# Tuning a helical minibinder against BUD31

The target was the eukaryotic protein BUD31 homolog, a component of the spliceosome. Its site was a mostly helical surface, edged by loops, that mixed hydrophobic patches with charged side chains.

Target sequence: MSLATKLRRVRKSPPEGWDLIEPTLEQFEAKMREAETEPHEGKRKTEINWPIFRIHHQRSRYVYDMYYKKAEISRELYEFCLTAKFADAALIAKWKKQGYENLCCVKCVNTRDSNFGTACICRVPKSKLDAERVIECVHCGCHGCSG

Starting binder, 89 residues: GLSFEEKLEEMVEIIEEYWEEVKKLDDKELKRIYKEFLEAVKKAKSKEEIEEVFEKVFDKVFEMDPNEEVLIVLSLLDLLYYFMAVMFQ

Here is the predicted structure of the unmutated complex.
């Protein structure tokens, strides 16, 4: 789905400050289209969606940082980005909580069997793992996203 | 490669995994919409039909007044759309 299509569905004009962030959001949408058409040859089944998760995270982090860390966009523009799906509201909500500031995706925090408390290996702090343990998130391929 | 049916099965599994996040929401209408979306994807016979299902669910959720839970579902649907695009490229 293109940036123009997302803007059309929102049925609102972008707020003041849009020109500041539009070029970067366009770059992320272009990367998404490249990932959509990237050949699967030579990839493991888990790797096929890694680029989508990574770009989705990067796009959301950009918007989050512009608002919360840099204070370079207004609340109105930030909320517009969430409504238009230029950033992931669920992921950002997790980032605001202690211990989840670098969470790579929302799927990594719970399992179907919550009684055993197994989250994705990427959630285990490196200090609690043997040095030889390889961390590879099944969703994005990161080497750890815990604090 | 994978057949259409094998790809659809994998797509349905991904949508079911994200149900674990949606079922935690308070909004009963959002949960109903998501379950209808899941069932419609299961019945799809082509990539084009899956795309039509996505467009319908986006239209339904976009017509709701924005709040935190609506934005969460929109974000999940957007991500699922890209997974579908990769799966059925």
């Amino acid at each position: 789905m293109s940036l123009a299509t997302k803007l059309r569905r929102v049925r609102k004009s972008p707020p003041e400050g849009w020109d500041l962030i539009e070029p970067t959001l366009e770059q992320f949408e272009a990367k998404m289209r490249e990932a959509e058409t990237e050949p699967h040859e030579g990839k493991r089944k888990t790797e096929i969606n890694w680029p989508i998760f990574r770009i989705h995270h990067q796009r959301s982090r950009y918007v989050y940082d512009m608002y919360y860390k840099k204070a370079e966009i207004s609340r109105e523009l930030y909320e517009f980005c969430l409504t238009a799906k230029f950033a992931d509201a669920a992921l950002i909500a997790k980032w605001k909580k202690q211990g989840y500031e670098n969470l790579c995706c929302v799927k990594c925090v719970n399992t179907r069997d919550s009684n055993f408390g197994t989250a994705c290996i990427c959630r285990v702090p490196k200090s609690k793992l043997d040095a030889e343990r390889v961390i590879e998130c099944v969703h994005c391929g990161c080497h750890g996203c815990s604090g | 490669g994978l057949s259409f049916e094998e790809k659809l099965e994998e797509m349905v599994e991904i949508i079911e995994e994200y149900w674990e996040e949606v079922k935690k929401l308070d909004d009963k209408e959002l949960k109903r919409i998501y379950k209808e979306f899941l069932e419609a994807v299961k019945k799809a016979k082509s990539k084009e039909e899956i795309e039509e299902v996505f467009e319908k669910v986006f239209d339904k959720v976009f017509e709701m007044d924005p709040n935190e839970e609506v934005l969460i579902v929109l974000s999940l649907l957007d991500l699922l759309y890209y997974f579908m695009a990769v799966m059925f490229q």

All structures and binding effects described here were computed, and none was measured. Each mutant was built on and compared with the working design, meaning the best binder up to that point.

## 1. F62L

Once F62L was introduced, the binder became a tighter one by prediction, and the substitution was kept. In helix 3, F62 had packed against the target's R9 and K85. Leucine retained only R9, which the binder's E55 now touched too. The smaller side chain may have let this helix settle better around the arginine.

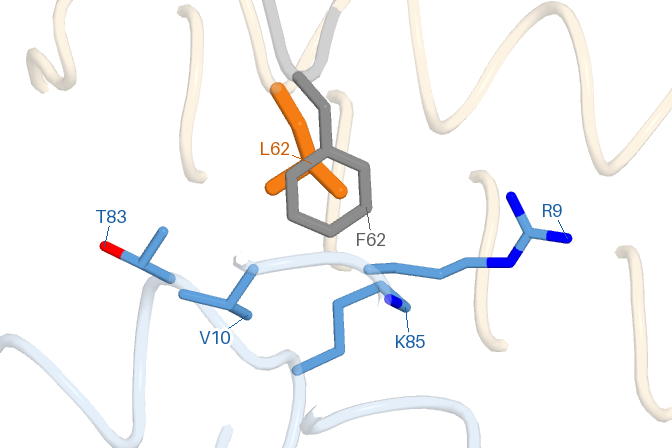
F62L near the target's R9, V10, T83 and K85, with the old side chain gray, the new one orange and target residues blue. Dashes in these pictures mark polar contacts in a single prediction; the text follows the consensus of the predictions, so the two can differ.

## 2. Y18F

Y18F, in helix 1, disfavored modelled binding and was discarded. Both rings lay against the target's K107, so the contacts did not explain the loss. Tyrosine's hydroxyl may suit the polar surroundings of a lysine.

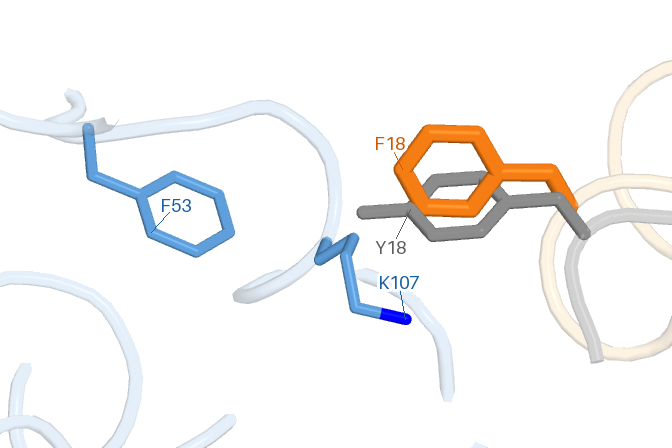
Y18F with the target's F53 and K107.

## 3. V86R

Carrying V86R, the binder formed a predicted interaction that roughly matched the working design's, so valine stayed. This helix 4 valine had packed on the target's H40 and I52. Arginine instead formed a salt bridge with E38 and hydrogen bonds to the backbone of A35, E38 and I48. However, it approached the target's like-charged K43, and the binder's Q89 lost contacts. Gains and costs apparently cancelled.

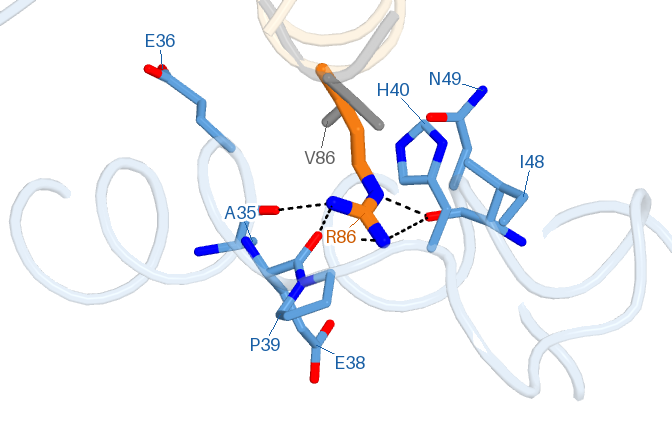
V86R among the target's A35, E36, E38, P39, H40, I48 and N49.

## 4. L79F

Introducing L79F brought a decline in predicted binding, and it was dropped. Leucine in helix 4 had rested on the target's H56. Phenylalanine also reached I52 and F53, but the binder shifted and its E55 lost its packing on the target's R9. The ring probably fitted only at the expense of the overall pose.

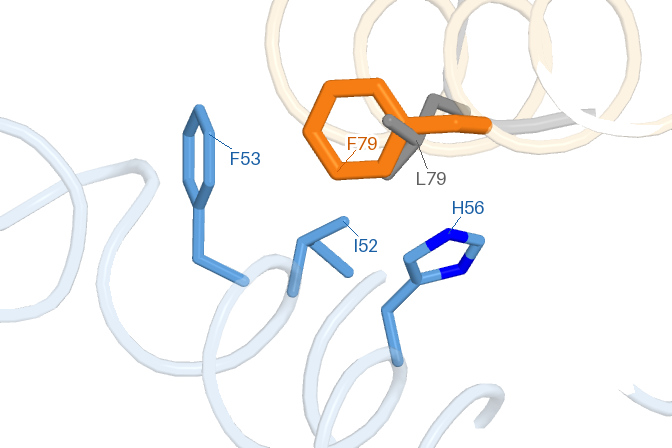
L79F beside the target's I52, F53 and H56.

## 5. F83I

The calculations indicated that F83I was about neutral toward complex formation, and it was not adopted. In helix 4, isoleucine kept phenylalanine's contacts with the target's N49 and F53 but lost I52, while the binder's L79 picked up F53. This patch seemed to accept either hydrophobic shape.

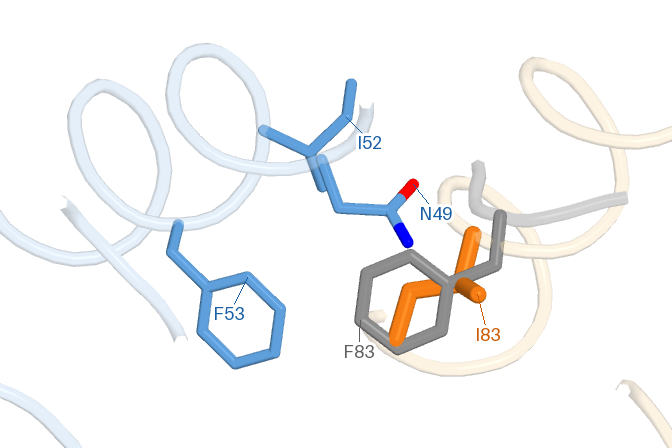
F83I against the target's N49, I52 and F53.

## 6. E17I+E55R+F83M

With E17I+E55R+F83M, the binder became far weaker by prediction, and the set was rejected. The mutant could not be placed reliably on the target. E17 and E55 had formed salt bridges with the target's K107 and R9, and F83 had covered the I52 patch. Removing both acids and putting arginine opposite arginine plausibly hurt, though no single substitution could be blamed.

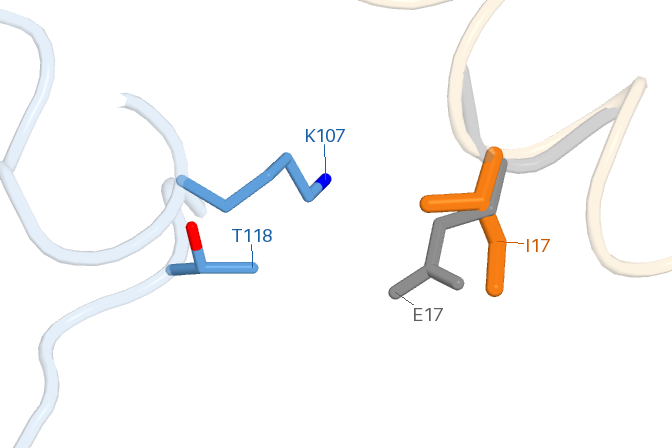
E17I near the target's K107 and T118, with the mutant laid onto the earlier design's pose.

## 7. I72K

I72K, in helix 4, favored computed binding and joined the working design. Isoleucine had only grazed the target's A90, whereas lysine packed against it. Lysine's long hydrocarbon stem can cover a small side chain while its charge stays in water, which may suit this spot.

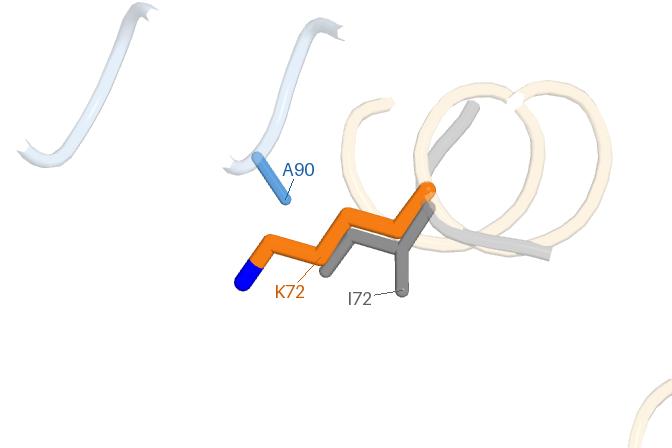
I72K next to the target's A90.

## 8. L79G

Carrying L79G, the binder had a far weaker predicted interaction than the working design, and leucine stayed. No dependable pose emerged. Glycine removed the side chain that had rested on the target's H56, and it also tends to destabilize helices. Together with L79F, this suggested a position sensitive to size in both directions.

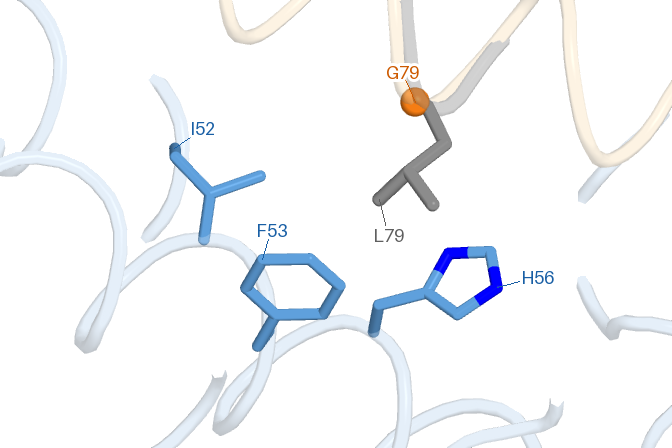
L79G near the target's I52, F53 and H56, with the mutant laid onto the earlier design's pose.

## 9. F58I+L71F+A85K

Introducing F58I+L71F+A85K improved predicted binding, and all three were carried forward. In helix 3, I58 kept contact with the target's K85 but gave up M1. In helix 4, F71 added the target's E79 to leucine's partners, L82 and T83. The binder's new K85 packed on the target's E36 as alanine had, now with a complementary charge but no salt bridge. The binder's S75 also gained a hydrogen bond to the target's D88, and K72 reached the target's A89. Credit could not be divided among the substitutions.

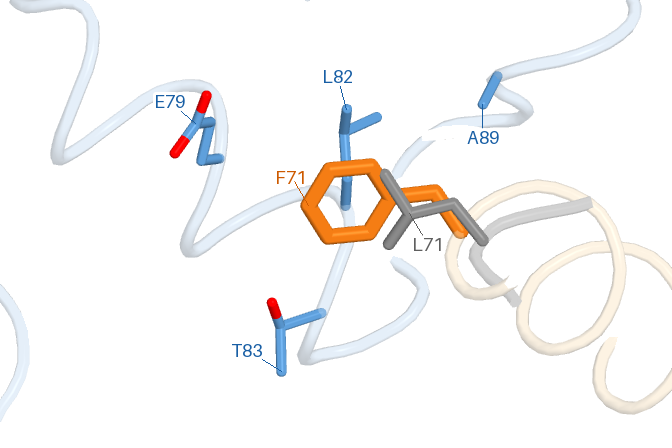
L71F with the target's E79, L82, T83 and A89.

## 10. K85Y

The calculations indicated that K85Y strongly disfavored complex formation, and it was discarded. The binder's lysine had lain against the target's E36, but tyrosine yielded no trustworthy pose. Since alanine had also been accommodated here, ring bulk seemed a likelier problem than lost charge alone.

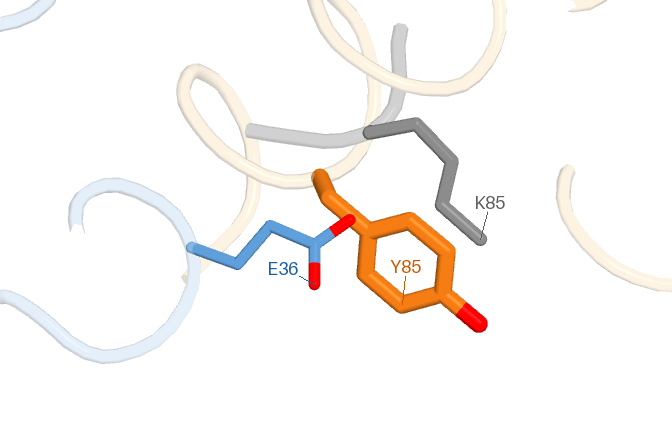
The binder's K85Y beside the target's E36.

## 11. E55V

Once E55V was introduced, the binder became weaker by prediction, so glutamate stayed. E55 in helix 3 had packed and paired with the target's R9, while valine made no lasting contact. The pose shifted, breaking the binder's E10 salt bridge to the target's K45 and bringing the binder's E13 and E17 near the target's acidic D113. The R9 pairing may have helped hold the binder's orientation.

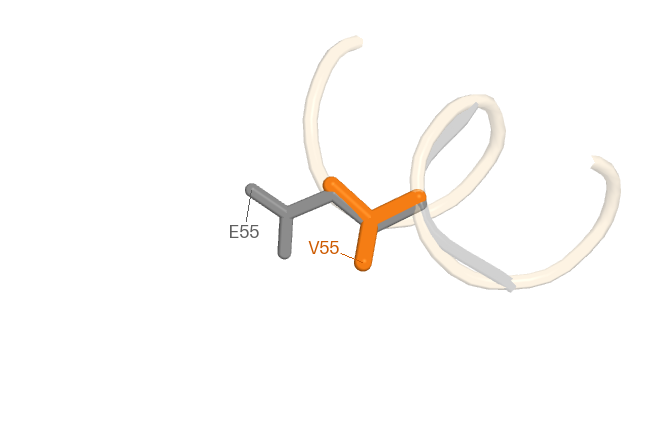
E55V, with the old binder laid onto the new pose and no target residue close enough to draw.

## 12. E10N+Y34F+E55D

E10N+Y34F+E55D disfavored modelled binding and was set aside. N10 in helix 1 lost the salt bridge to the target's K45, and D55 lost the one to R9. Position 34, in helix 2, had no persistent target contact either way. Aspartate kept the charge but was perhaps too short, although its effect was not isolated.

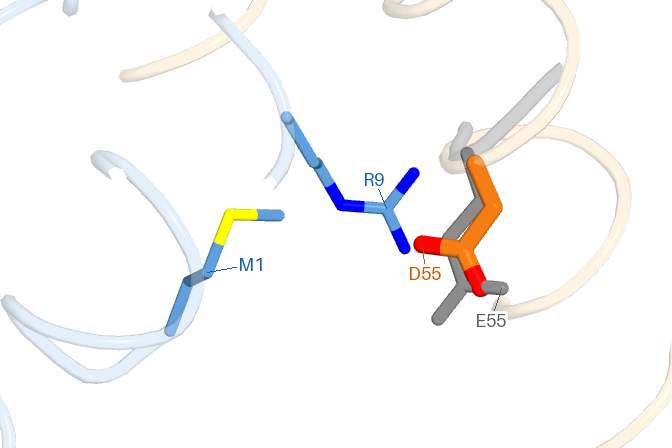
E55D with the target's M1 and R9.

## 13. Y18F

Carrying Y18F, now on the updated working design, the binder again had a weaker predicted interaction, and tyrosine stayed. Packing on the target's K107 persisted as before. The repeat supported a preference for the hydroxyl without revealing its cause.

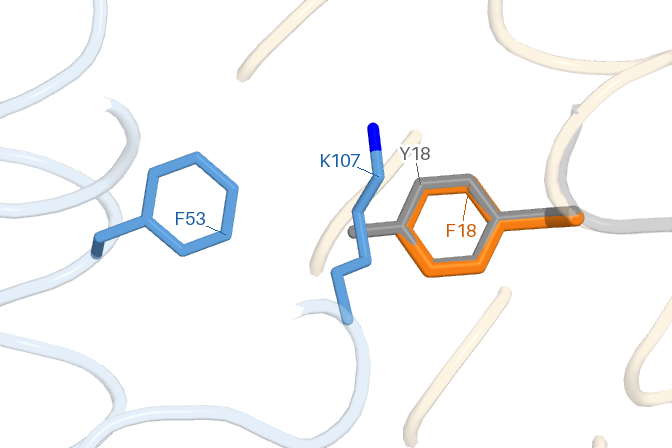
Y18F alongside the target's F53 and K107.

## 14. E10N+E20D+D78E

Introducing E10N+E20D+D78E caused a steep decline in predicted binding, and the set was dropped. D78 in helix 4 had bridged the target's K6 and R59. The mutant adopted a different pose, with E78 pairing with the target's R11 and lying near the like-charged E29. N10 traded its salt bridge with the target's K45 for a backbone hydrogen bond, and position 20 stayed out of contact. The longer acid may have fitted the original basic site poorly, but it was not tested alone.

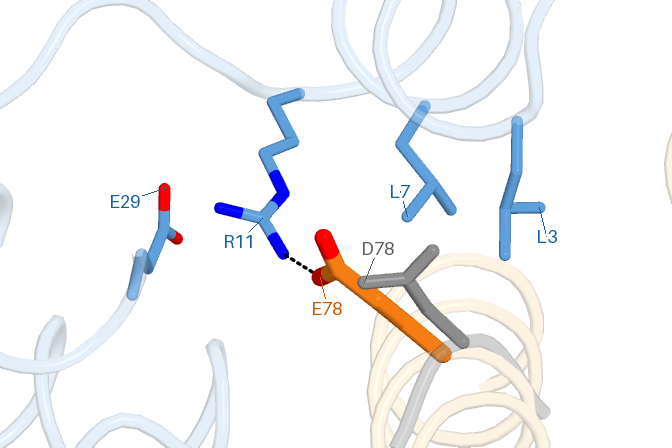
D78E near the target's L3, L7, R11 and E29, with the old binder laid onto the new pose.

## 15. M64K

The calculations indicated that M64K was essentially neutral toward complex formation, and methionine was retained. Neither residue at this loop position engaged the target steadily, which probably explained the indifference.

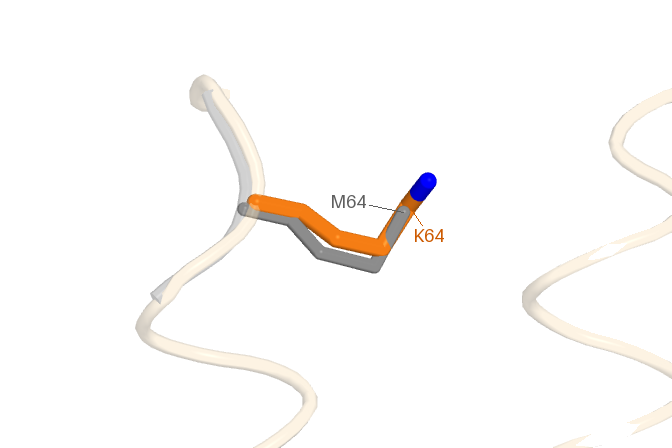
M64K, with no target residue close enough to draw.

## 16. Y18H+K72F+L79I

With Y18H+K72F+L79I, the binder became much weaker by prediction, and none was kept. H18 gained a hydrogen bond to the target's K107, but the binder's E17 lost its salt bridge there. F72 left the target's A89 and A90 for T111, and I79 touched F53 as well as H56. The new contacts apparently did not offset those lost, and the individual effects remained unresolved.

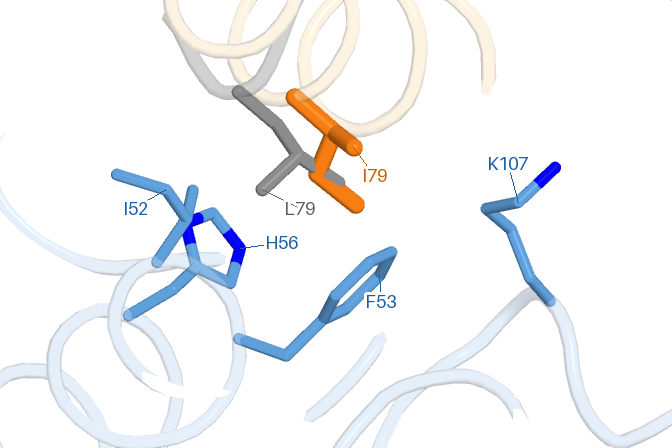
L79I with the target's I52, F53, H56 and K107.

## What the target wanted

The best design was mutant 9, carrying F58I+F62L+L71F+I72K+A85K. It had a confidently modelled interface and far better predicted binding than the starting binder.

Final sequence: GLSFEEKLEEMVEIIEEYWEEVKKLDDKELKRIYKEFLEAVKKAKSKEEIEEVFEKVIDKVLEMDPNEEVFKVLSLLDLLYYFMKVMFQ

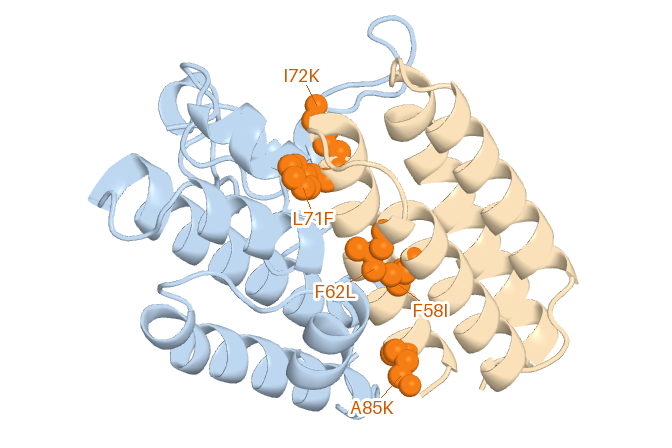
The final complex, with the target pale blue, the binder pale orange and side chains that differ from the start as orange spheres.

The predictions favored an interface carried by binder helix 4. It offered F71 to the target's L82 and T83, a medium-sized L79 to H56, and phenylalanine or isoleucine at 83 to the F53 patch. The binder's Y81, Y82 and Q89 added hydrogen bonds, though they were never varied. Lysine was preferred to isoleucine at binder position 72, leucine to phenylalanine at 62, and tyrosine to phenylalanine at 18.

Around this core, the favored design matched the target's basic residues with acids: binder E10 to K45, E17 to K107, E55 and D59 to R9, and D78 to K6 and R59. Only E55 among these was tested alone. The predictions argued against removing or resizing such acids, against glycine or phenylalanine at binder position 79, and against tyrosine at 85. Extra contacts offered little when they disturbed the pose or displaced existing ones.